# Designing a minibinder against a PilZ domain-containing protein

The target is a PilZ domain-containing protein from Acidobacteriota.

Target sequence: MIDFFGRPGEDASDRRSLARVAPASKVWAAVDNETRDEMLGMAEVSDFNGLGLALRGMPGDPVAAAGDRLWVTLIAEEGVIPLRATLVHVRREGVFGLKVDVPGETEQHFLLRLYEHASSRAFDRTRATD

Starting binder: DAREFFEEFEKVISKEVGLTPEEYEEFKKLVSEVEKGSIEGEMEAMRFLVRLFRRAGDTDEDGKELILEFIRIIFRMQ

Computed backbone of the complex, before any changes:
């Protein structure tokens, strides 16, 4: 993983190598919509890769639209990290697809740790099946 | 014993972070919900603490770290 946050097209033949993974353990996301000045509540991270995050279980009818700027605080076994993100799309049943905006070093290290733990757990499950 | 822990927790947060009276009453209610094992209360308490963390900004590193510690404690109760 030379550039976890790199451009998707740098290795076109391996675009799928940035696979989305489910977190190793539960990860909550506290979401505020900065664009609309609305507190959206708590959701669960369903899967992620690089800078992409998918959330599920957003409560209520969401006060959000694609392009909105979000504050997203992840709460996980790995720690707690606030992130800035942009809402990419809203799918049915309170499912948000979002992209983390330009993360600093602390945020990058946290996301990398989260991904490594998730990938390691998936790998271990595969080995145990063998 | 969990009750004593949460009473001390409430006091420490109120002192170190400097809650307004309204925030103190809200937090007190949420701590009570957490003591009862309310999943909804736990979620709201973590959300409340995230708001305080954001508000602290760069004012007090010790206060911010205290807030994060309490978020982790509540998270682990689940």
């Amino acid at each position: 993983m030379i550039d976890f946050f790199g451009r998707p097209g740098e290795d076109a033949s391996d675009r799928r190598s940035l696979a989305r993974v489910a977190p190793a353990s539960k990860v909550w996301a506290a979401v505020d919509n900065e664009t609309r000045d609305e507190m959206l509540g708590m959701a669960e991270v369903s899967d992620f890769n690089g800078l992409g995050l998918a959330l599920r279980g957003m409560p209520g009818d969401p006060v959000a639209a694609a392009g909105d700027r979000l504050w997203v605080t992840l709460i996980a076994e790995e720690g707690v990290i606030p992130l800035r993100a942009t809402l990419v799309h809203v799918r049915r049943e309170g499912v948000f697809g979002l992209k983390v905006d330009v993360p600093g070093e602390t945020e990058q290290h946290f996301l990398l740790r989260l991904y490594e733990h998730a990938s390691s757990r998936a790998f271990d499950r595969t080995r145990a099946t063998d | 014993d969990a009750r004593e822990f949460f009473e001390e927790f409430e006091k420490v947060i109120s002192k170190e972070v400097g809650l307004t009276p309204e925030e103190y009453e809200e937090f007190k209610k949420l701590v009570s919900e957490v003591e009862k094992g309310s999943i909804e209360g736990e979620m709201e308490a973590m959300r409340f603490l995230v708001r305080l963390f954001r508000r602290a900004g760069d004012t007090d590193e010790d206060g911010k770290e205290l807030i994060l510690e309490f978020i982790r404690i509540i998270f682990r109760m689940q």

None of these binders has been made or tested, so all structures and binding effects are predictions.

## The contact face of helices 3 and 4

Trial 1. Does V50A+R54E+R72Y+F75Y give the binder better predicted affinity than the starting design has?

Result: No, far poorer predicted affinity, with no reliable bound structure. In the starting binder, V50 rests against target A30 and T73, R54 forms a salt bridge with target D32, R72 grazes target V80, and F75 lies against target W28, I75, A76 and E77. Placing a glutamate near D32 could create repulsion, but no single mutation can be blamed.

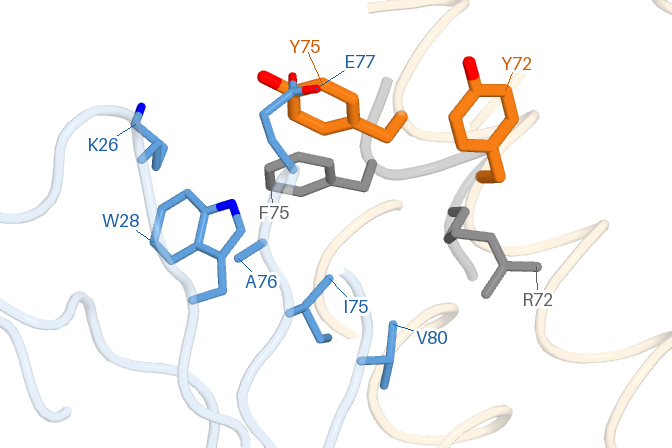
F75Y and R72Y, overlaid on the earlier pose near target W28, I75 and V80, with old side chains gray, new ones orange and target residues blue. Here and below, any dashes link polar atoms that lie close in one sampled model; the description keeps to bonds found in a majority of the models.

Trial 2. How would M43S+M46W+F53L+F75L change the interaction with the target?

Result: It would weaken it greatly in the prediction, which finds no convincing placement. All four positions make hydrophobic contacts: binder M43 with target W28 and M42, M46 with target I75, F53 with target P82, and F75 around target W28. Shrinking three side chains while enlarging another probably spoils the fit.

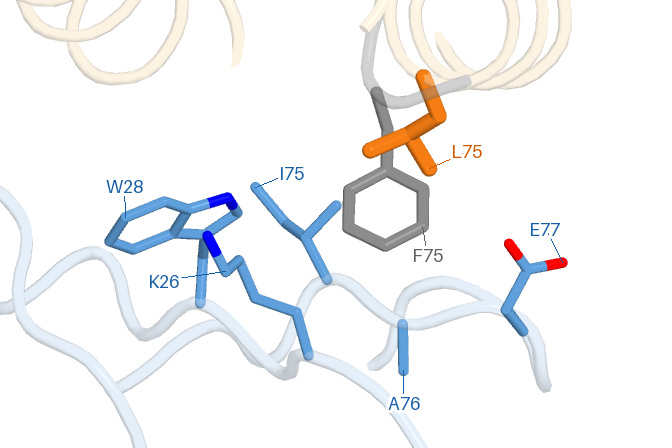
F75L, overlaid on the earlier pose near target W28, I75 and E77.

Trial 3. Does R47L undermine what the running best already does well against the target?

Result: No, it builds on it, improving predicted binding. Binder R47, on helix 3, forms a salt bridge with target D32 and lies across target M39, G41 and M42. Leucine gives up the bridge and sits against target A30, G41 and M42. This largely nonpolar strand surface seems to suit a hydrophobic side chain better than a charged one. R47L is carried forward.

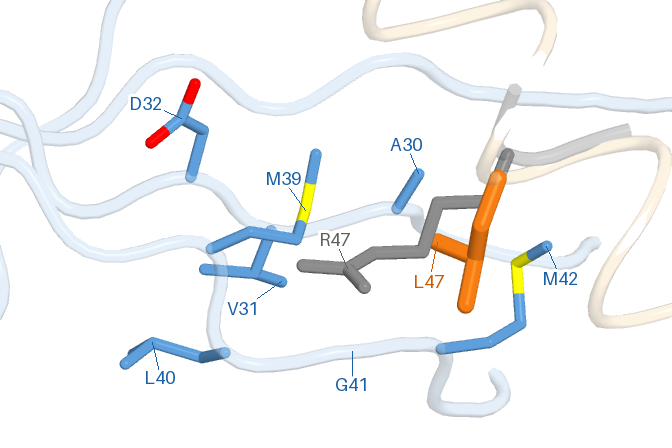
R47L beside target A30, D32, M39, G41 and M42.

Trial 4. Does L47N+F53Y give the binder better predicted affinity than the running best has?

Result: No, poorer predicted affinity. Binder N47 keeps target M42 but loses A30 and G41, while Y53 meets target P82 as phenylalanine does. The polar asparagine on a nonpolar patch is the likelier cause.

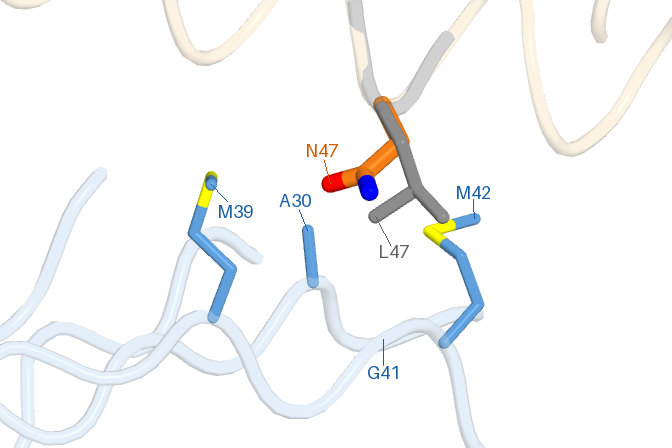
L47N beside target A30, G41 and M42.

Trial 5. How would R54K+F75Y change the interaction with the target?

Result: It would strengthen it, according to the prediction. Binder K54 keeps the salt bridge to target D32 and the contact with target W71, and adds a bridge to target E34. On helix 4, Y75 keeps the phenylalanine's contacts and hydrogen-bonds to the backbone of target K26 and E77, presumably through its hydroxyl. Either mutation could account for the gain, and both are carried forward. F75Y evidently does not by itself doom trial 1.

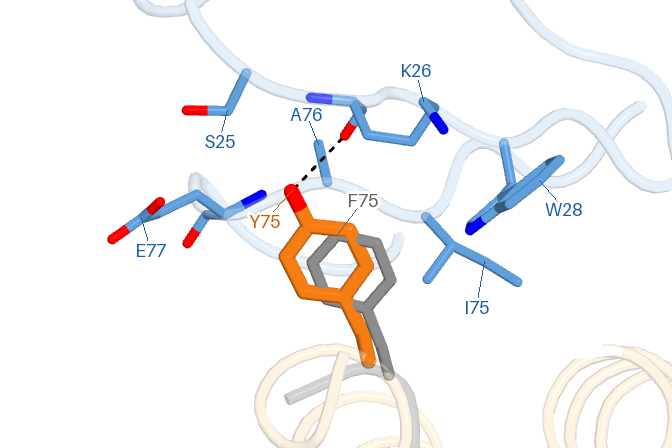
F75Y among target K26, W28, I75, A76 and E77.

## Around target W28, M39 and P82

Trial 6. Does M43Y+R76K undermine what the running best already does well?

Result: Yes, it undermines predicted binding. Binder M43 touches both target W28 and M42, whereas the tyrosine reaches only W28. Binder K76 merely brushes target E77, where arginine has no stable contact. The rigid ring may fit less well than methionine among its present neighbours.

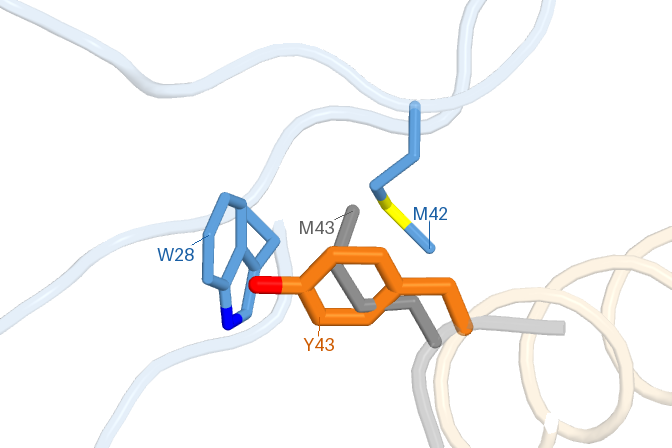
M43Y beside target W28 and M42.

Trial 7. Does M43F+Y75F give the binder better predicted affinity than the running best has?

Result: No, poorer predicted affinity. Binder F43 also keeps target W28 and loses M42, although binder M46 and L47 now touch that methionine. Without a hydroxyl, binder F75 loses the hydrogen bonds to the backbone of target K26 and E77. Both losses may matter.

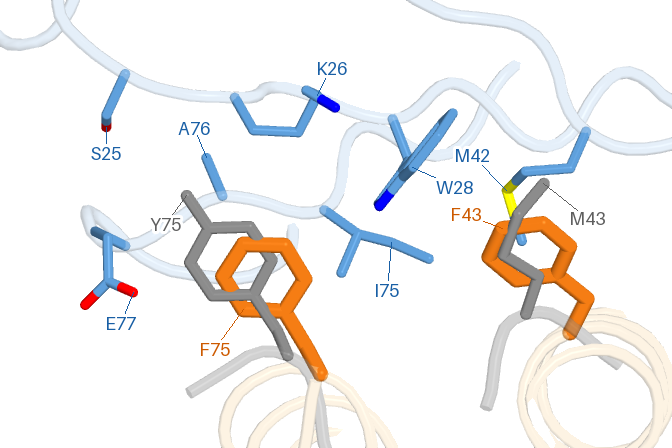
Y75F and M43F near target K26, W28, M42 and E77.

Trial 8. How would M43I+F53I change the interaction with the target?

Result: It likely wouldn't change predicted binding. Binder I43 touches target W28 and M42, as methionine does. Binder I53 keeps target W71 but no longer reaches P82. Both sites seem to tolerate a branched hydrophobic residue, and the running best stands.

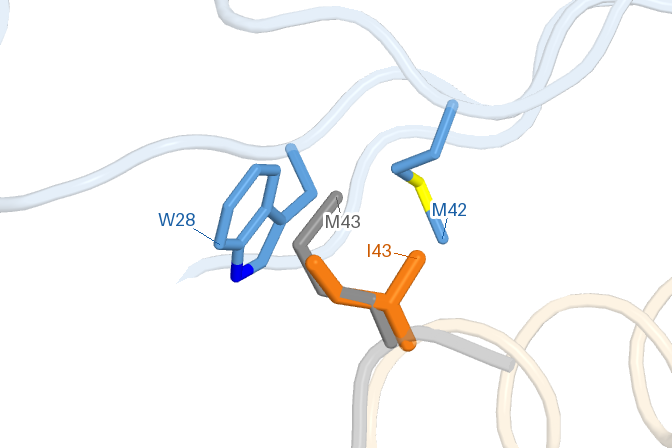
M43I beside target W28 and M42.

Trial 9. Does Y24K+R51K undermine what the running best already does well?

Result: Yes, it severely undermines predicted binding. Binder R51 leans on target M39, a contact the lysine loses, and binder F53 slips off target W71. Position 24, on helix 2, has no lasting target contact in either form. These changes hardly explain so large a drop, and Y24K may disturb the binder's own fold.

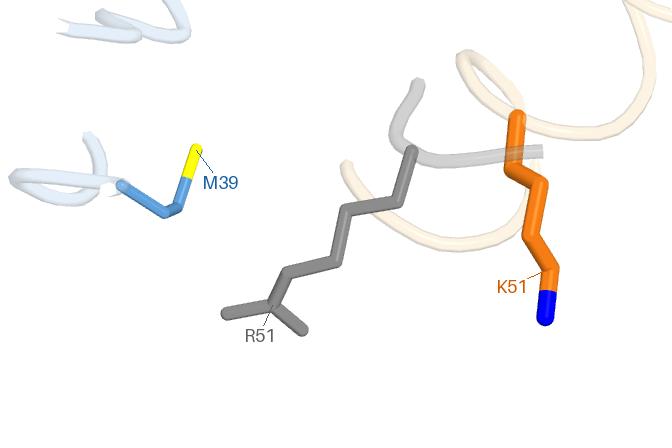
R51K near target M39.

Trial 10. Does F53R+R76L give the binder better predicted affinity than the running best has?

Result: No, about equal predicted affinity. Binder R53 stays against target W71, as arginine often does with aromatic rings, but loses P82. Binder L76 gains contact with target E77, while Y75 loses its hydrogen bond to that residue. Gains and losses may cancel, and neither mutation is kept.

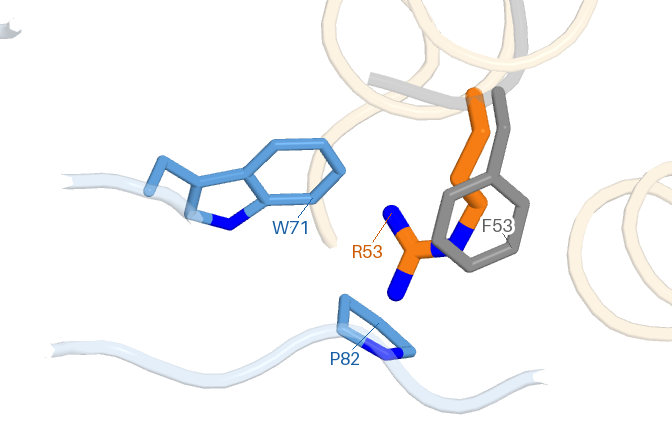
F53R near target W71 and P82.

Trial 11. How would A2N+K11R+M43Y+M46I change the interaction with the target?

Result: It would strengthen predicted binding. Binder positions 2 and 11, on helix 1, make no persistent target contact. Binder I46 touches target W28 and M42 as well as I75, the methionine's partner. Binder Y43 now reaches both W28 and M42, unlike in trial 6, so isoleucine one helical turn away may help the ring settle. Binder Q78 swaps its hydrogen bond to target W28 for simple contact. The credit cannot be divided, and all four mutations are carried forward.

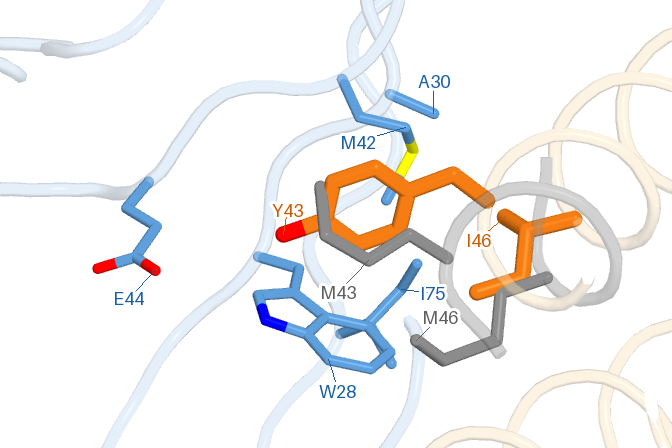
M46I and M43Y near target W28, M42 and I75.

## Helix 4 and its neighbours

Trial 12. Does I71M+R72S undermine what the running best already does well?

Result: No, it builds on it, with stronger predicted binding. Binder M71 touches target I75 and V80, just as isoleucine does, while S72 largely withdraws from V80. Binder I74 gains target W28 and V50 gains target M39, although I46 loses target I75 and V50 loses target T73. A flexible methionine and a smaller neighbour may let the helices seat differently. Both mutations are carried forward.

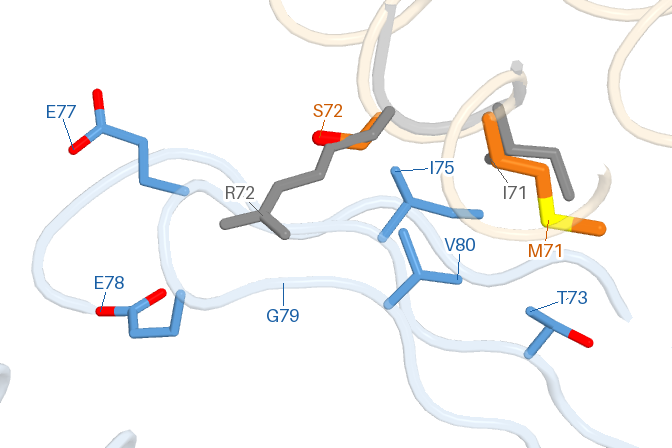
I71M and R72S near target T73, I75 and V80.

Trial 13. Does M71I+Y75F give the binder better predicted affinity than the running best has?

Result: No, far poorer predicted affinity. Binder F75 loses the hydrogen bond to the backbone of target K26. Binder I71 still touches target I75 and V80, but the newly gained contacts of binder I74 and V50 disappear. This suggests that the methionine supports that seating, though the two effects are not separated.

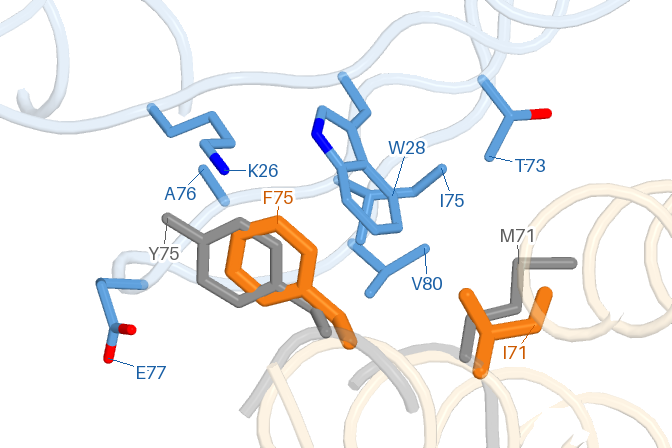
Y75F and M71I near target K26, W28, I75 and V80.

Trial 14. How would E42G+R51K+M71K+I74Q change the interaction with the target?

Result: It would sharply weaken predicted binding. Binder K71 trades target V80 for W28 while keeping I75, bringing a charge onto a hydrophobic patch. Binder Q74 loses target W28, G42 gives up the glutamate's faint touch on it, and F53 leaves target W71 and P82. Binder K51 holds on to target M39. Polar replacements on helix 4 probably hurt, and glycine may destabilize helix 3.

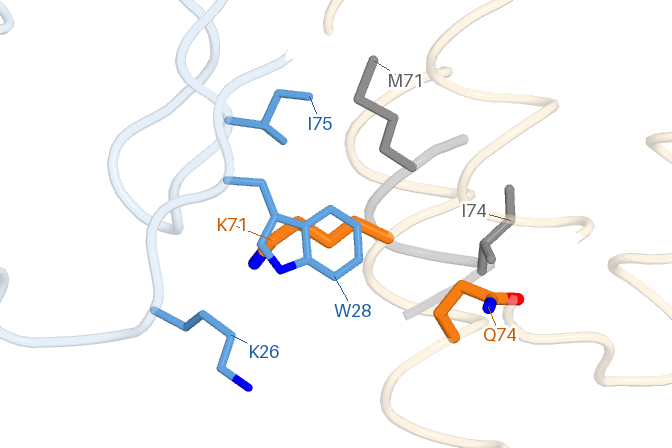
M71K and I74Q near target K26, W28 and I75, with the old binder overlaid on the new pose.

Trial 15. Does D1S+E69D+M71I+Y75H undermine what the running best already does well?

Result: Yes, it badly undermines predicted binding. Binder positions 1 and 69 have no regular target contact. Binder H75 retains target W28, I75 and A76 but loses K26 and E77, hydrogen bond included, perhaps because histidine is too short. With isoleucine at binder position 71, I74 again leaves target W28 and V50 leaves target M39.

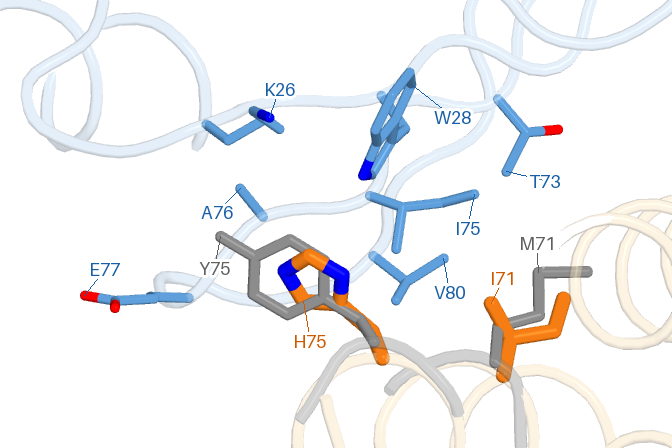
Y75H and M71I near target K26, W28, I75 and V80.

Trial 16. Does V50L+R51H+L68F+Y75G give the binder better predicted affinity than the running best has?

Result: No, far poorer predicted affinity, and the complex cannot be modelled with confidence. In the running best, binder V50 and R51 rest on target M39, and L68 on target V80. Glycine removes the whole Y75 side chain that spans target K26, W28 and E77. That is a likely culprit, but bulkier residues at 50 and 68 could also crowd the interface.

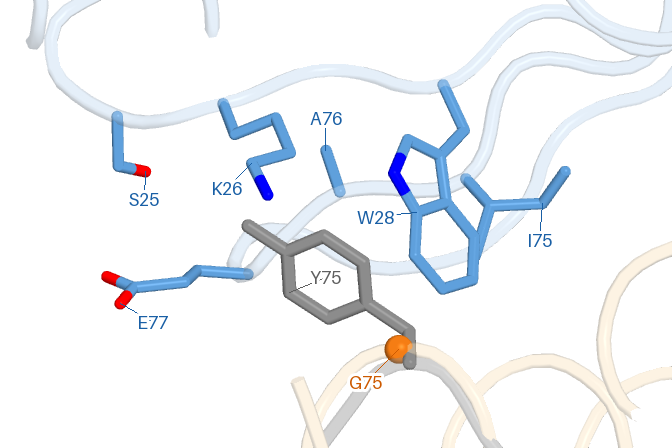
Y75G, overlaid on the earlier pose near target K26, W28, I75 and E77.

Trial 17. How would E42M+Y75N change the interaction with the target?

Result: It would weaken predicted binding. The binder's new methionine at 42 makes fuller contact with target W28, but binder N75 touches only target I75 and loses the hydrogen bond. Binder I74 and Q78 leave target W28, and M71 leaves target I75. A small polar side chain apparently cannot hold this end of helix 4 as tyrosine does.

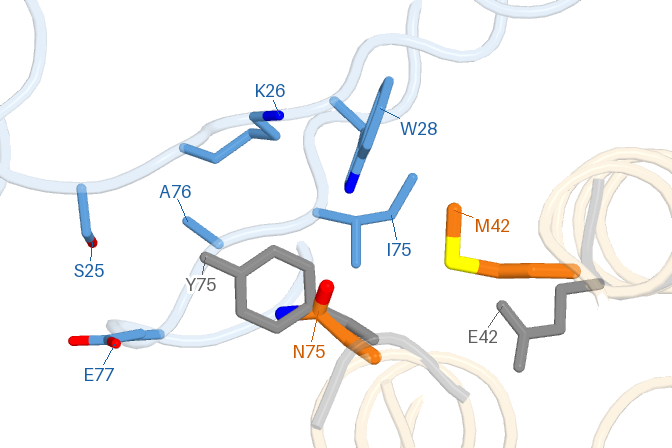
Y75N and E42M near target K26, W28 and I75.

Trial 18. Does S32A+E33D+R51K+F53Y undermine what the running best already does well?

Result: No, it keeps pace in predicted binding. Binder positions 32 and 33, on helix 2, make no sustained target contact. Binder K51 preserves contact with target M39, and Y53 with target W71 and P82. R51K and F53Y thus seem tolerable here, which casts more suspicion on their companion mutations in trials 4, 9 and 14. None of these mutations is kept.

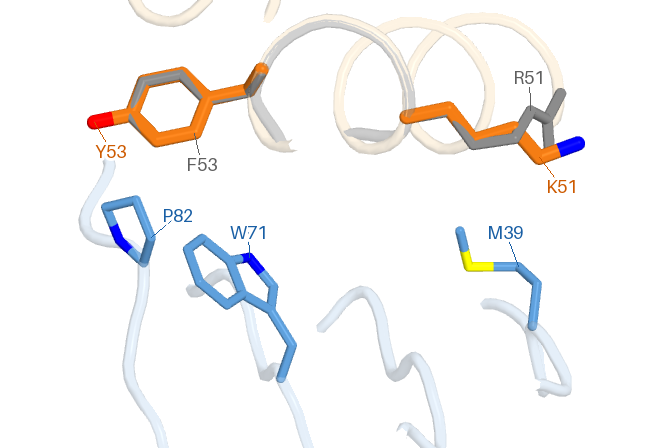
F53Y and R51K beside target M39, W71 and P82.

## What this target wants from a binder

The best design comes from trial 12 and carries A2N+K11R+M43Y+M46I+R47L+R54K+I71M+R72S+F75Y. Its interface is confidently modelled, and its predicted binding is far better than the starting design's.

Final binder: DNREFFEEFERVISKEVGLTPEEYEEFKKLVSEVEKGSIEGEYEAILFLVRLFKRAGDTDEDGKELILEFMSIIYRMQ

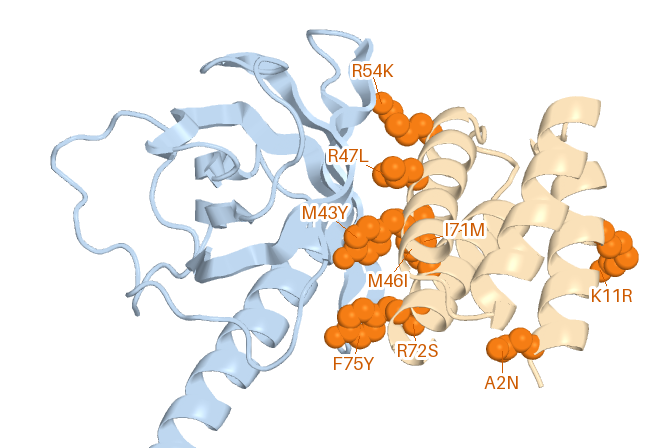
The final complex, with the target pale blue, the binder pale orange and side chains that differ from the start as orange spheres.

On binder helix 3, the predictions favor hydrophobic cover for the target's strands. Leucine at 47, over target M39, G41 and M42, is the one gain isolated by a single mutation. Binder Y43 does well against target W28 and M42 when accompanied by I46, while V50 and R51 rest on target M39. Position 54 appears to want a positive charge, with lysine reaching target D32 and E34. Position 53, beside target W71 and P82, is more forgiving.

On binder helix 4, the predictions favor tyrosine at 75, which combines a ring against target W28 with a hydrogen bond to the backbone of target K26. Every variant that replaces this tyrosine fares worse, though each includes other mutations. Binder L68, M71 and I74 supply nonpolar contact with target V80, I75 and W28, with methionine at 71 favored alongside serine at 72.

The predictions argue against polar or charged residues at binder positions 47, 71 and 74, an acidic residue at 54, and a smaller side chain at 75. Replacing binder Y24 also deserves caution, even though it has no steady contact with the target. Most of these warnings come from combined mutations and remain inferences.